The target is a fibronectin type-III domain-containing protein from Blautia.

Target sequence: MEKSPAKNQASISWKPVKSITAYQIQYSTSSNFKGAKTITAKGSSKSAILKKLTRGKKYYIRIRTYKTVSKKNYYSVWSRTSSVKIK

Starting antibody Fv, with heavy and light chains each numbered sequentially: VH: QVQLQQPGAELVKPGASVKMSCKASGYTSTNYFMTWVKQRPGQGLEWIGDIDSEGDIINYNEKFKSKATLTVDTSSSTAYMQLRSLTSEDSAVYYCAREASVIIDNEPDIVYWGQGTSVTVSS VL: DIVLTQSPVSLAVSLGQRATISCRASESVYNGGYNLLYWYQQKPGQAPKLLIYRASNLASGIPARFSGSGSRTDFTLTIHPVEADDVATYYCQQEYDLPLTFGGGTKLEIK

Backbone model:
């Protein structure tokens, strides 16, 4: 679920996934994620607030999981892309 | 594990400019903001602005838009703040601090602070 | 701009007793399940040190005698029991809206 409840921010939430190391979250004003910012969230996380986003812009957001095994990261496919317009 | 290194002091003349550094040590794959804060002697804390670790997103407090310019050098993990047209009102300690670009449960937003650069504007 | 009003401006507390510091925001700082309100300790000549994040969460390495409470506009930092090492100035800060703003500070002394 994505919404912009405050200026320059987007609130996102996701269904928790068990037995993973972390989530990788990307967001961008481009729907193809060109120039996307990448954030890592702990595997125990279920929500995040993206800060300092440009007001009036539409942001595209996707998330994936990864598990670290023997110092290598193994990634899931990306989620369906969500979008939100920043208040 | 993250440390922010700032020069300790800058002595400058009125009307001049000063550019101060904040070098981050440690490695990260995640984006963050370098935040700049002013504190005059015996006074409180004032947010100047911030810049993301890749230099793409810059936010200024309107009070400082004509005074400060924030930049980054990604190759050296160093953020810079330039103050222009210095007056005695600019004499202060200037802190940099690393701020997370996202709020996530159980993760603090500003954990790492530099020790500050003391700017003295003398006639 | 969100104005943060701290009270008292200063207080003196006996060792072992409770110190209570208030921060009132001019508008709610609640977003997405979080109160975006932070507490810092600053000793002379030192950088601010994070004590409490998002109103009530104790920062790493901070003693459990520090605690935060409150919601939306009214927030409290509590120190119990007060120790000599707690002599400092305390600031609240909000990250709900730009510009980021700090409270005016509360100086704690031992009486």
């Amino acid at each position: 679920m994505e919404k912009s409840p405050a200026k320059n921010q987007a609130s996102i939430s996701w269904k928790p996934v068990k037995s993973i190391t972390a989530y990788q979250i990307q967001y961008s004003t481009s729907s193809n994620f060109k120039g996307a910012k990448t954030i890592t969230a702990k595997g125990s996380s279920k929500s995040a607030i993206l800060k300092k986003l440009t007001r009036g812009k539409k942001y595209y957001i996707r998330i994936r999981t990864y598990k670290t095994v023997s110092k290598k990261n193994y990634y899931s496919v990306w989620s369906r892309t969500s979008s939100v317009k920043i208040k | 594990q993250v440390q922010l290194q700032q020069p300790g002091a800058e002595l400058v003349k009125p009307g001049a400019s000063v550019k101060m550094s904040c070098k981050a040590s440690g490695y990260t794959s995640t984006n963050y903001f370098m935040t700049w804060v002013k504190q005059r002697p015996g006074q409180g804390l004032e947010w100047i602005g911030d810049i993301d670790s890749e230099g793409d997103i810059i936010n200024y407090n309107e009070k400082f838009k004509s005074k400060a310019t924030l930049t980054v050098d990604t190759s050296s993990s160093t953020a810079y703040m330039q103050l222009r047209s210095l007056t005695s009102e600019d004499s202060a300690v200037y802190y940099c601090a690393r701020e997370a670009s996202v709020i996530i449960d159980n993760e603090p937003d500003i954990v790492y602070w530099g020790q500050g650069t003391s700017v003295t504007v003398s006639s | 701009d969100i104005v943060l009003t701290q009270s008292p401006v200063s207080l003196a507390v006996s060792l072992g007793q409770r110190a209570t510091i208030s921060c009132r925001a001019s508008e709610s700082v609640y977003n997405g399940g979080y109160n975006l309100l932070y507490w810092y300790q600053q000793k002379p000549g030192q950088a601010p040190k994070l004590l409490i994040y998002r109103a009530s969460n104790l920062a790493s390495g901070i003693p459990a005698r520090f605690s935060g409470s409150g919601s939306r506009t009214d927030f409290t930092l509590t120190i119990h029991p007060v120790e000599a090492d707690d002599v400092a100035t305390y600031y609240c800060q909000q990250e709900y809206d730009l510009p980021l703003t700090f409270g005016g500070g509360t100086k704690l002394e031992i009486k």

Every structure and change in binding described here is computed, not measured.

How does heavy V102->E alter the interaction with the target? It is predicted to be greatly diminished. The valine, in CDR-H3, rests against target strand residues I39 and L50, while the glutamate version cannot be placed reliably. A charge probably fits poorly on this hydrophobic patch.

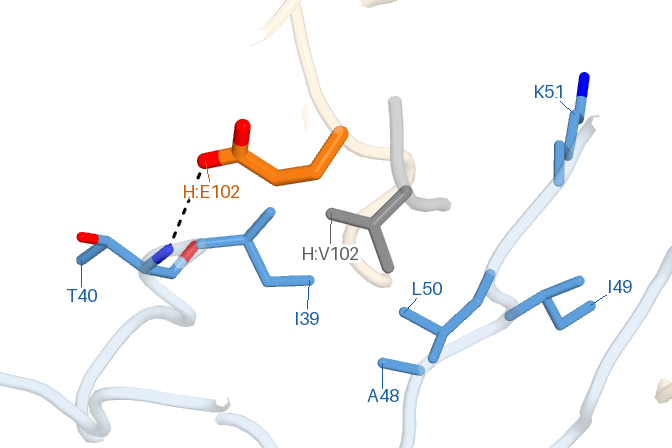
Heavy V102->E near target I39 and L50, with the old side chain in gray, the new one in orange and target residues in blue. Dashes in these pictures mark polar contacts in a single prediction; the text goes by what most predictions agree on, which may be fewer bonds.

With heavy D109->G, would the binder hold on more firmly? No, far less firmly, the prediction says. This CDR-H3 aspartate only grazes target K51, and the glycine version finds no dependable binding position. So small a contact hardly explains the loss, but glycine may loosen the loop.

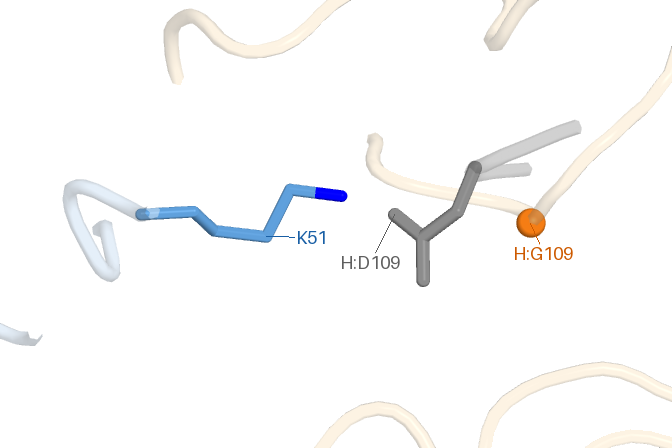
Heavy D109->G near target K51, with the variant overlaid on the earlier design's pose.

Is it true that heavy S101->R leaves binding unaffected? No, predicted binding rises, and this design becomes the running best. Arginine keeps the serine's backbone hydrogen bonding from CDR-H3 to target K51 and also lies against target K37 and I39. The added contact may outweigh having a positive charge beside a lysine.

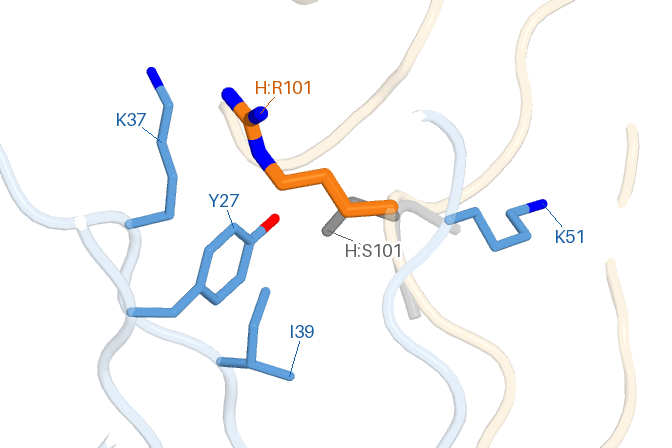
Heavy S101->R with target Y27, K37, I39 and K51.

What do heavy D50->N and heavy R101->Y do to the interaction? They sharply weaken it in the model. In CDR-H2, asparagine gives up the aspartate's salt bridge to target K52. Tyrosine hydrogen-bonds to target K37 but loses the arginine's contacts with target I39 and K51, while heavy E54 and D56 lose their salt bridges to K37. Either substitution could be responsible.

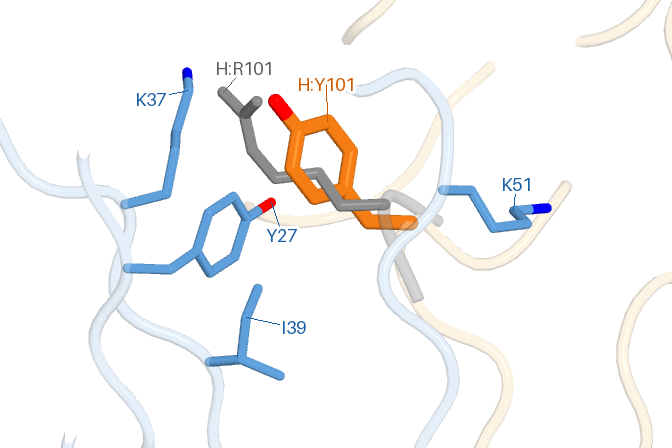
Heavy R101->Y with target Y27, K37, I39 and K51.

Would heavy A100->N with heavy I104->Q give a firmer hold? No, the expected hold is weaker, so heavy S101->R alone remains the running best. Both CDR-H3 positions keep their contacts, 100 through a backbone hydrogen bond to target K51 and 104 against target A41. Polar amides may suit these spots less well than small or greasy side chains, though the contacts give no clear cause.

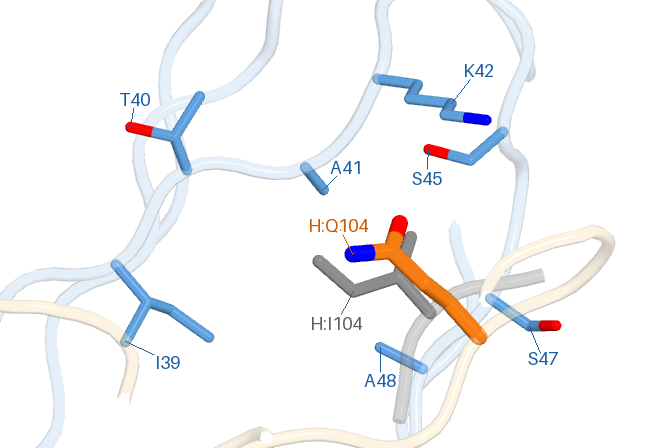
Heavy I104->Q among target I39, A41, K42 and S47.

Is binding indifferent to heavy E54->G together with light Y96->L? No, it is predicted to drop. Glycine removes a CDR-H2 salt bridge to target K37. In CDR-L3, leucine stays against target A6, as the tyrosine did, and gains a backbone hydrogen bond to target Q9. The missing charge is a plausible cause, but the two effects cannot be separated.

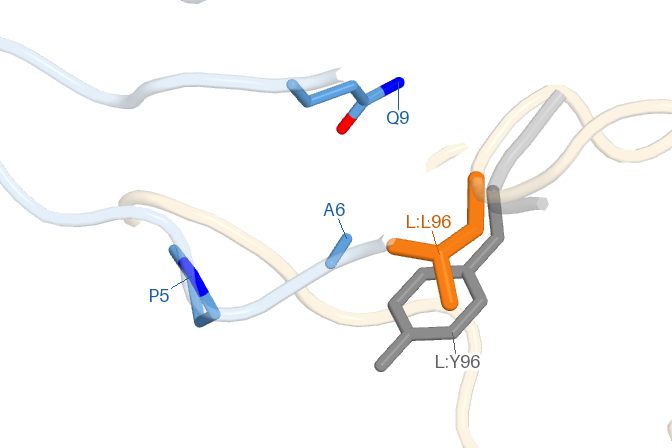
Light Y96->L with target P5, A6 and Q9.

How does the interaction respond to heavy V102->I plus light E95->D? The modelled interaction is diminished. Isoleucine adds target A48 to the valine's partners, I39 and L50. The shorter aspartate in CDR-L3 keeps the salt bridge to target K51 but no longer nestles against that lysine. Even conservative substitutions may disturb a close fit.

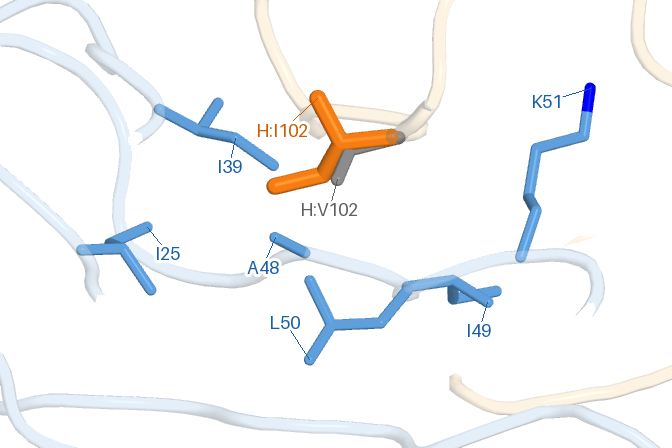
Heavy V102->I with target I39, A48, I49 and L50.

Would heavy D105->Y tighten the binder's grip? No, the predicted grip is much looser. This CDR-H3 aspartate tucks against target loop residues S45 and K46, hydrogen-bonds to the K46 backbone and pairs its own backbone with target S47. Tyrosine merely brushes S47, suggesting that a bulky ring cannot replace a compact hydrogen-bond acceptor here.

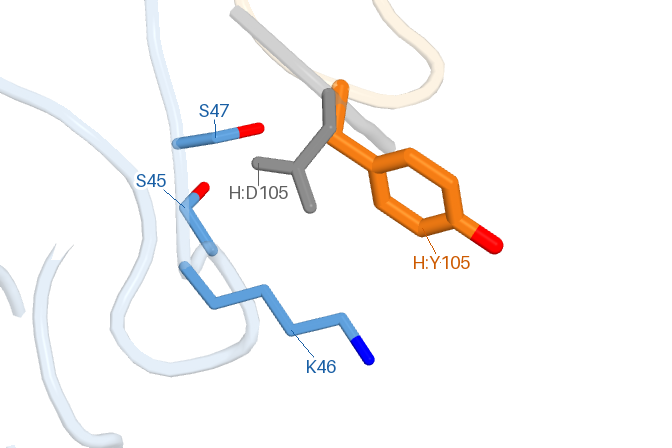
Heavy D105->Y with target S45, K46 and S47.

Do heavy D50->Y and heavy D56->F leave binding as it was? No, computed binding falls. Tyrosine still touches target K52, and phenylalanine just reaches target K37, but the salt bridges these CDR-H2 aspartates made are gone. Light E95 picks up a bridge to K52, apparently without making up the difference.

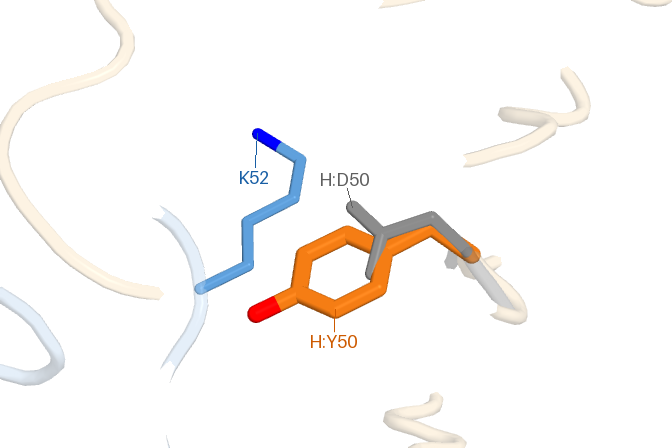
Heavy D50->Y beside target K52.

What becomes of the interaction with heavy T35->Y and heavy E54->H? It is predicted to be much weaker. The CDR-H1 threonine's hydrogen bond to target K52 and the glutamate's salt bridge to target K37 both give way to glancing contacts. Rings may serve these lysines less well, although neither substitution is tested alone.

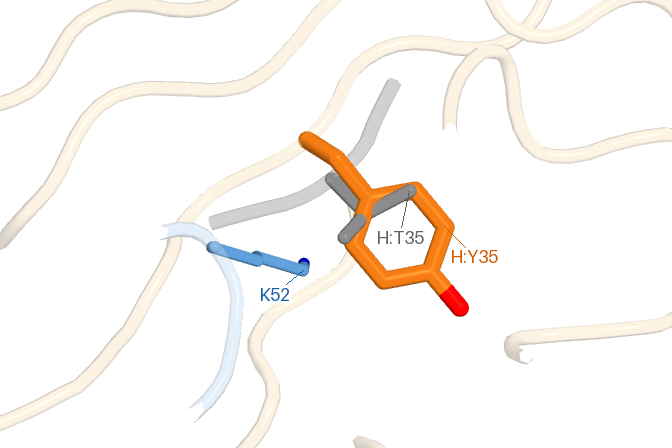
Heavy T35->Y beside target K52.

Would the binder hold more firmly with heavy D105->Y and light L98->D? No, it is modelled to hold far less firmly. The tyrosine again loses the bonds to target K46 and S47. In CDR-L3, aspartate trades the leucine's contact with target N8 for a salt bridge to target K52. Heavy D105->Y was very costly alone, and the new bridge does not rescue it.

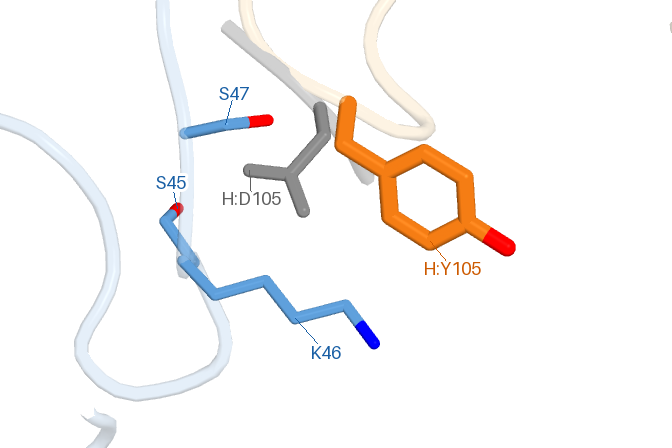
Heavy D105->Y with target S45, K46 and S47.

Is it true that light N31->Y makes no difference? No, expected binding drops. The CDR-L1 asparagine hydrogen-bonds to target Q9. Tyrosine loses that bond, instead spreading across target P5, A6, Q9, A10, S11 and I49 and bonding to the backbone of target S4 and S11. The specific link to Q9 may be worth more than the wider coverage.

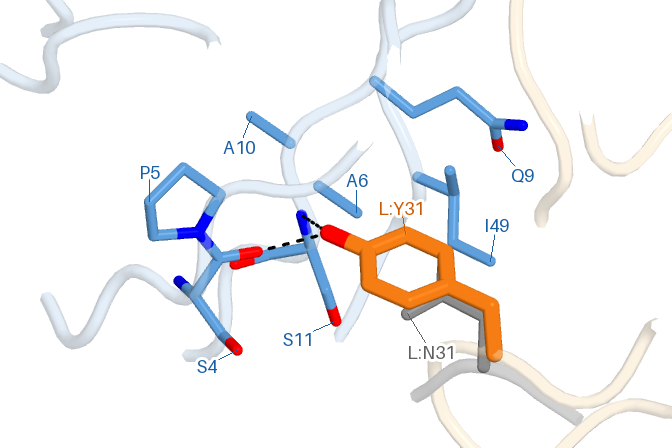
Light N31->Y with target S4, P5, A6, Q9, S11 and I49.

How does heavy V102->I alter the interaction on its own? The predicted interaction is greatly diminished. Isoleucine keeps target I39 and L50 and also reaches target I49, so lost contacts are not the explanation. With glutamate also faring badly, the site seems to need both the greasiness and the size of valine. Why the loss was milder alongside light E95->D is unclear.

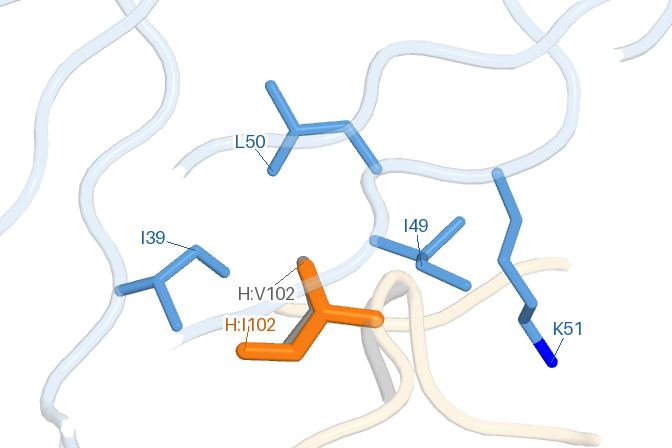
Heavy V102->I with target I39, I49, L50 and K51.

Would heavy D50->A make for a firmer hold? No, a weaker one is predicted. Alanine still touches target K52 but cannot form the salt bridge, and heavy T35 loses its hydrogen bond to the same lysine. Together with the asparagine and tyrosine designs, this suggests that the negative charge is what counts at heavy position 50.

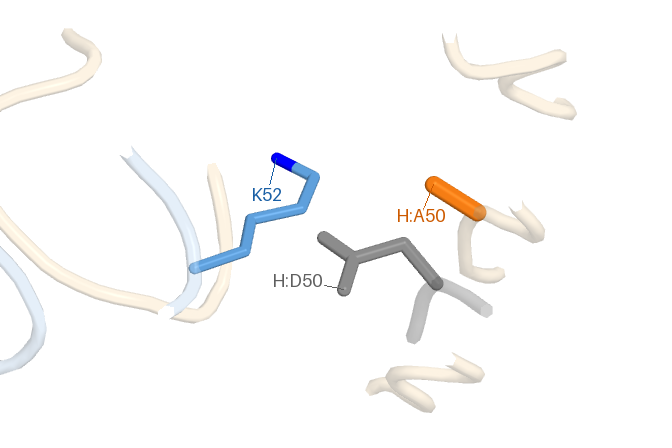
Heavy D50->A beside target K52.

Does light N31->L leave binding untouched? No, modelled binding declines. Leucine lies against target A6, Q9, S11 and I49, but its side chain cannot hydrogen-bond to Q9. Both replacements at this position cover more surface, lose that bond and fare worse, which points to the value of the asparagine's amide.

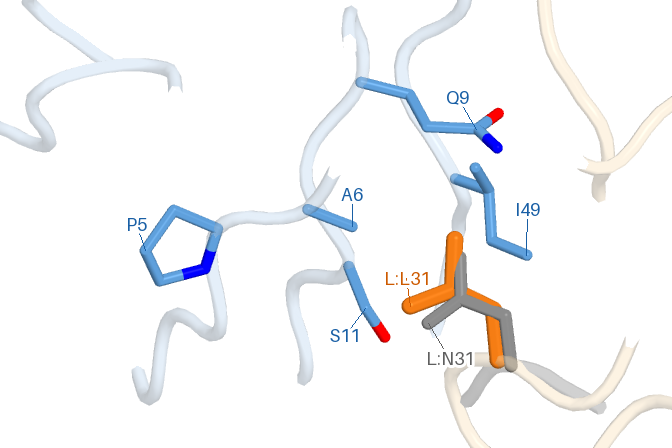
Light N31->L with target A6, Q9, S11 and I49.

How do heavy R101->S and light G33->R change the interaction? It is predicted to be enhanced, and this design becomes the running best. The restored serine keeps the backbone pairing with target K51 and removes the positive charge beside target K37. Heavy T30 now meets target I39, and heavy N31 settles against target K37 and pairs backbones with target T38. In CDR-L1, where glycine made no lasting contact, arginine only skims target S47 and I49. That explains little, so it may act through loop shape.

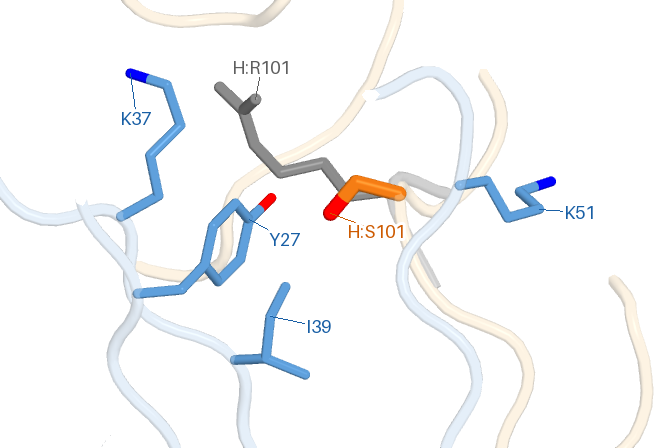
Heavy R101->S with target Y27, K37, I39 and K51.

With heavy S101->I, would the binder hold on more firmly? No, it is expected to hold about as firmly as before, and the serine stays. Isoleucine keeps the backbone pairing with target K51 and adds contact with target Y27, K37 and I39. The new heavy T30 contact with I39 and the heavy N31 pairing with target T38 disappear, so gains and losses may cancel.

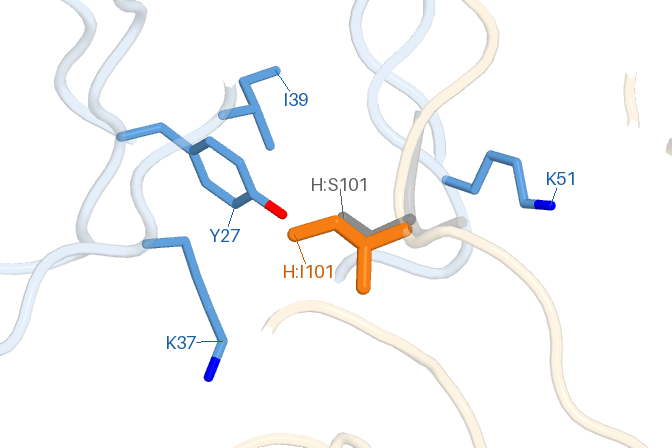
Heavy S101->I with target Y27, K37, I39 and K51.

The best design overall is the one made by heavy R101->S and light G33->R. With heavy position 101 back to serine, it differs from the start only by light G33->R. That substitution therefore accounts for its far better predicted binding relative to the start, even though the arginine hardly meets the target.

Final sequence: VH: QVQLQQPGAELVKPGASVKMSCKASGYTSTNYFMTWVKQRPGQGLEWIGDIDSEGDIINYNEKFKSKATLTVDTSSSTAYMQLRSLTSEDSAVYYCAREASVIIDNEPDIVYWGQGTSVTVSS VL: DIVLTQSPVSLAVSLGQRATISCRASESVYNGRYNLLYWYQQKPGQAPKLLIYRASNLASGIPARFSGSGSRTDFTLTIHPVEADDVATYYCQQEYDLPLTFGGGTKLEIK

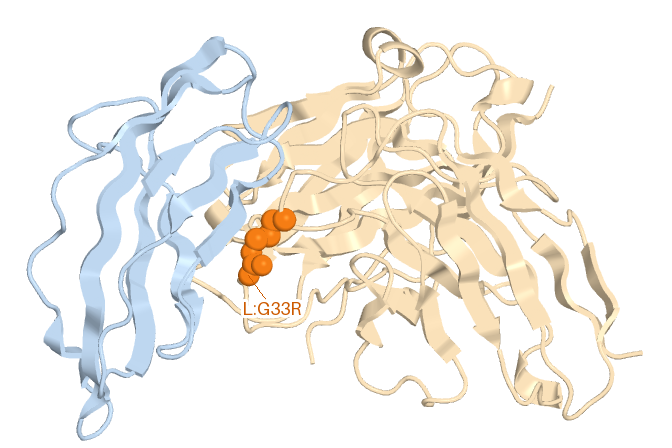
The final complex, with the target in pale blue, the binder in pale orange and the side chain that differs from the start as orange spheres.

The predictions favor a binder that meets this target's lysines with acidic side chains. Heavy D52, E54 and D56 surround target K37, heavy D50 pairs with target K52, heavy E99 and light E95 bridge target K51 and K52, and light D97 meets target K7. Of these, only heavy D50 was tested alone.

They also favor a CDR-H3 whose backbone runs along the target strand, with heavy A100, S101, I103 and D105 bonding to target K51, I49 and S47. Heavy position 102 wants valine against target I39 and L50, and heavy 105 a compact aspartate by target S45 and K46. Heavy 101 is more tolerant, accepting serine, arginine or isoleucine. On the light chain, asparagine at 31 suits target Q9, and arginine is preferred to glycine at 33.

The changes to avoid, by these predictions, are removing the acids around the target's lysines, putting charge or extra bulk at heavy 102, a ring at heavy 105 or glycine at heavy 109, and trading the light N31 hydrogen bond for broader hydrophobic contact.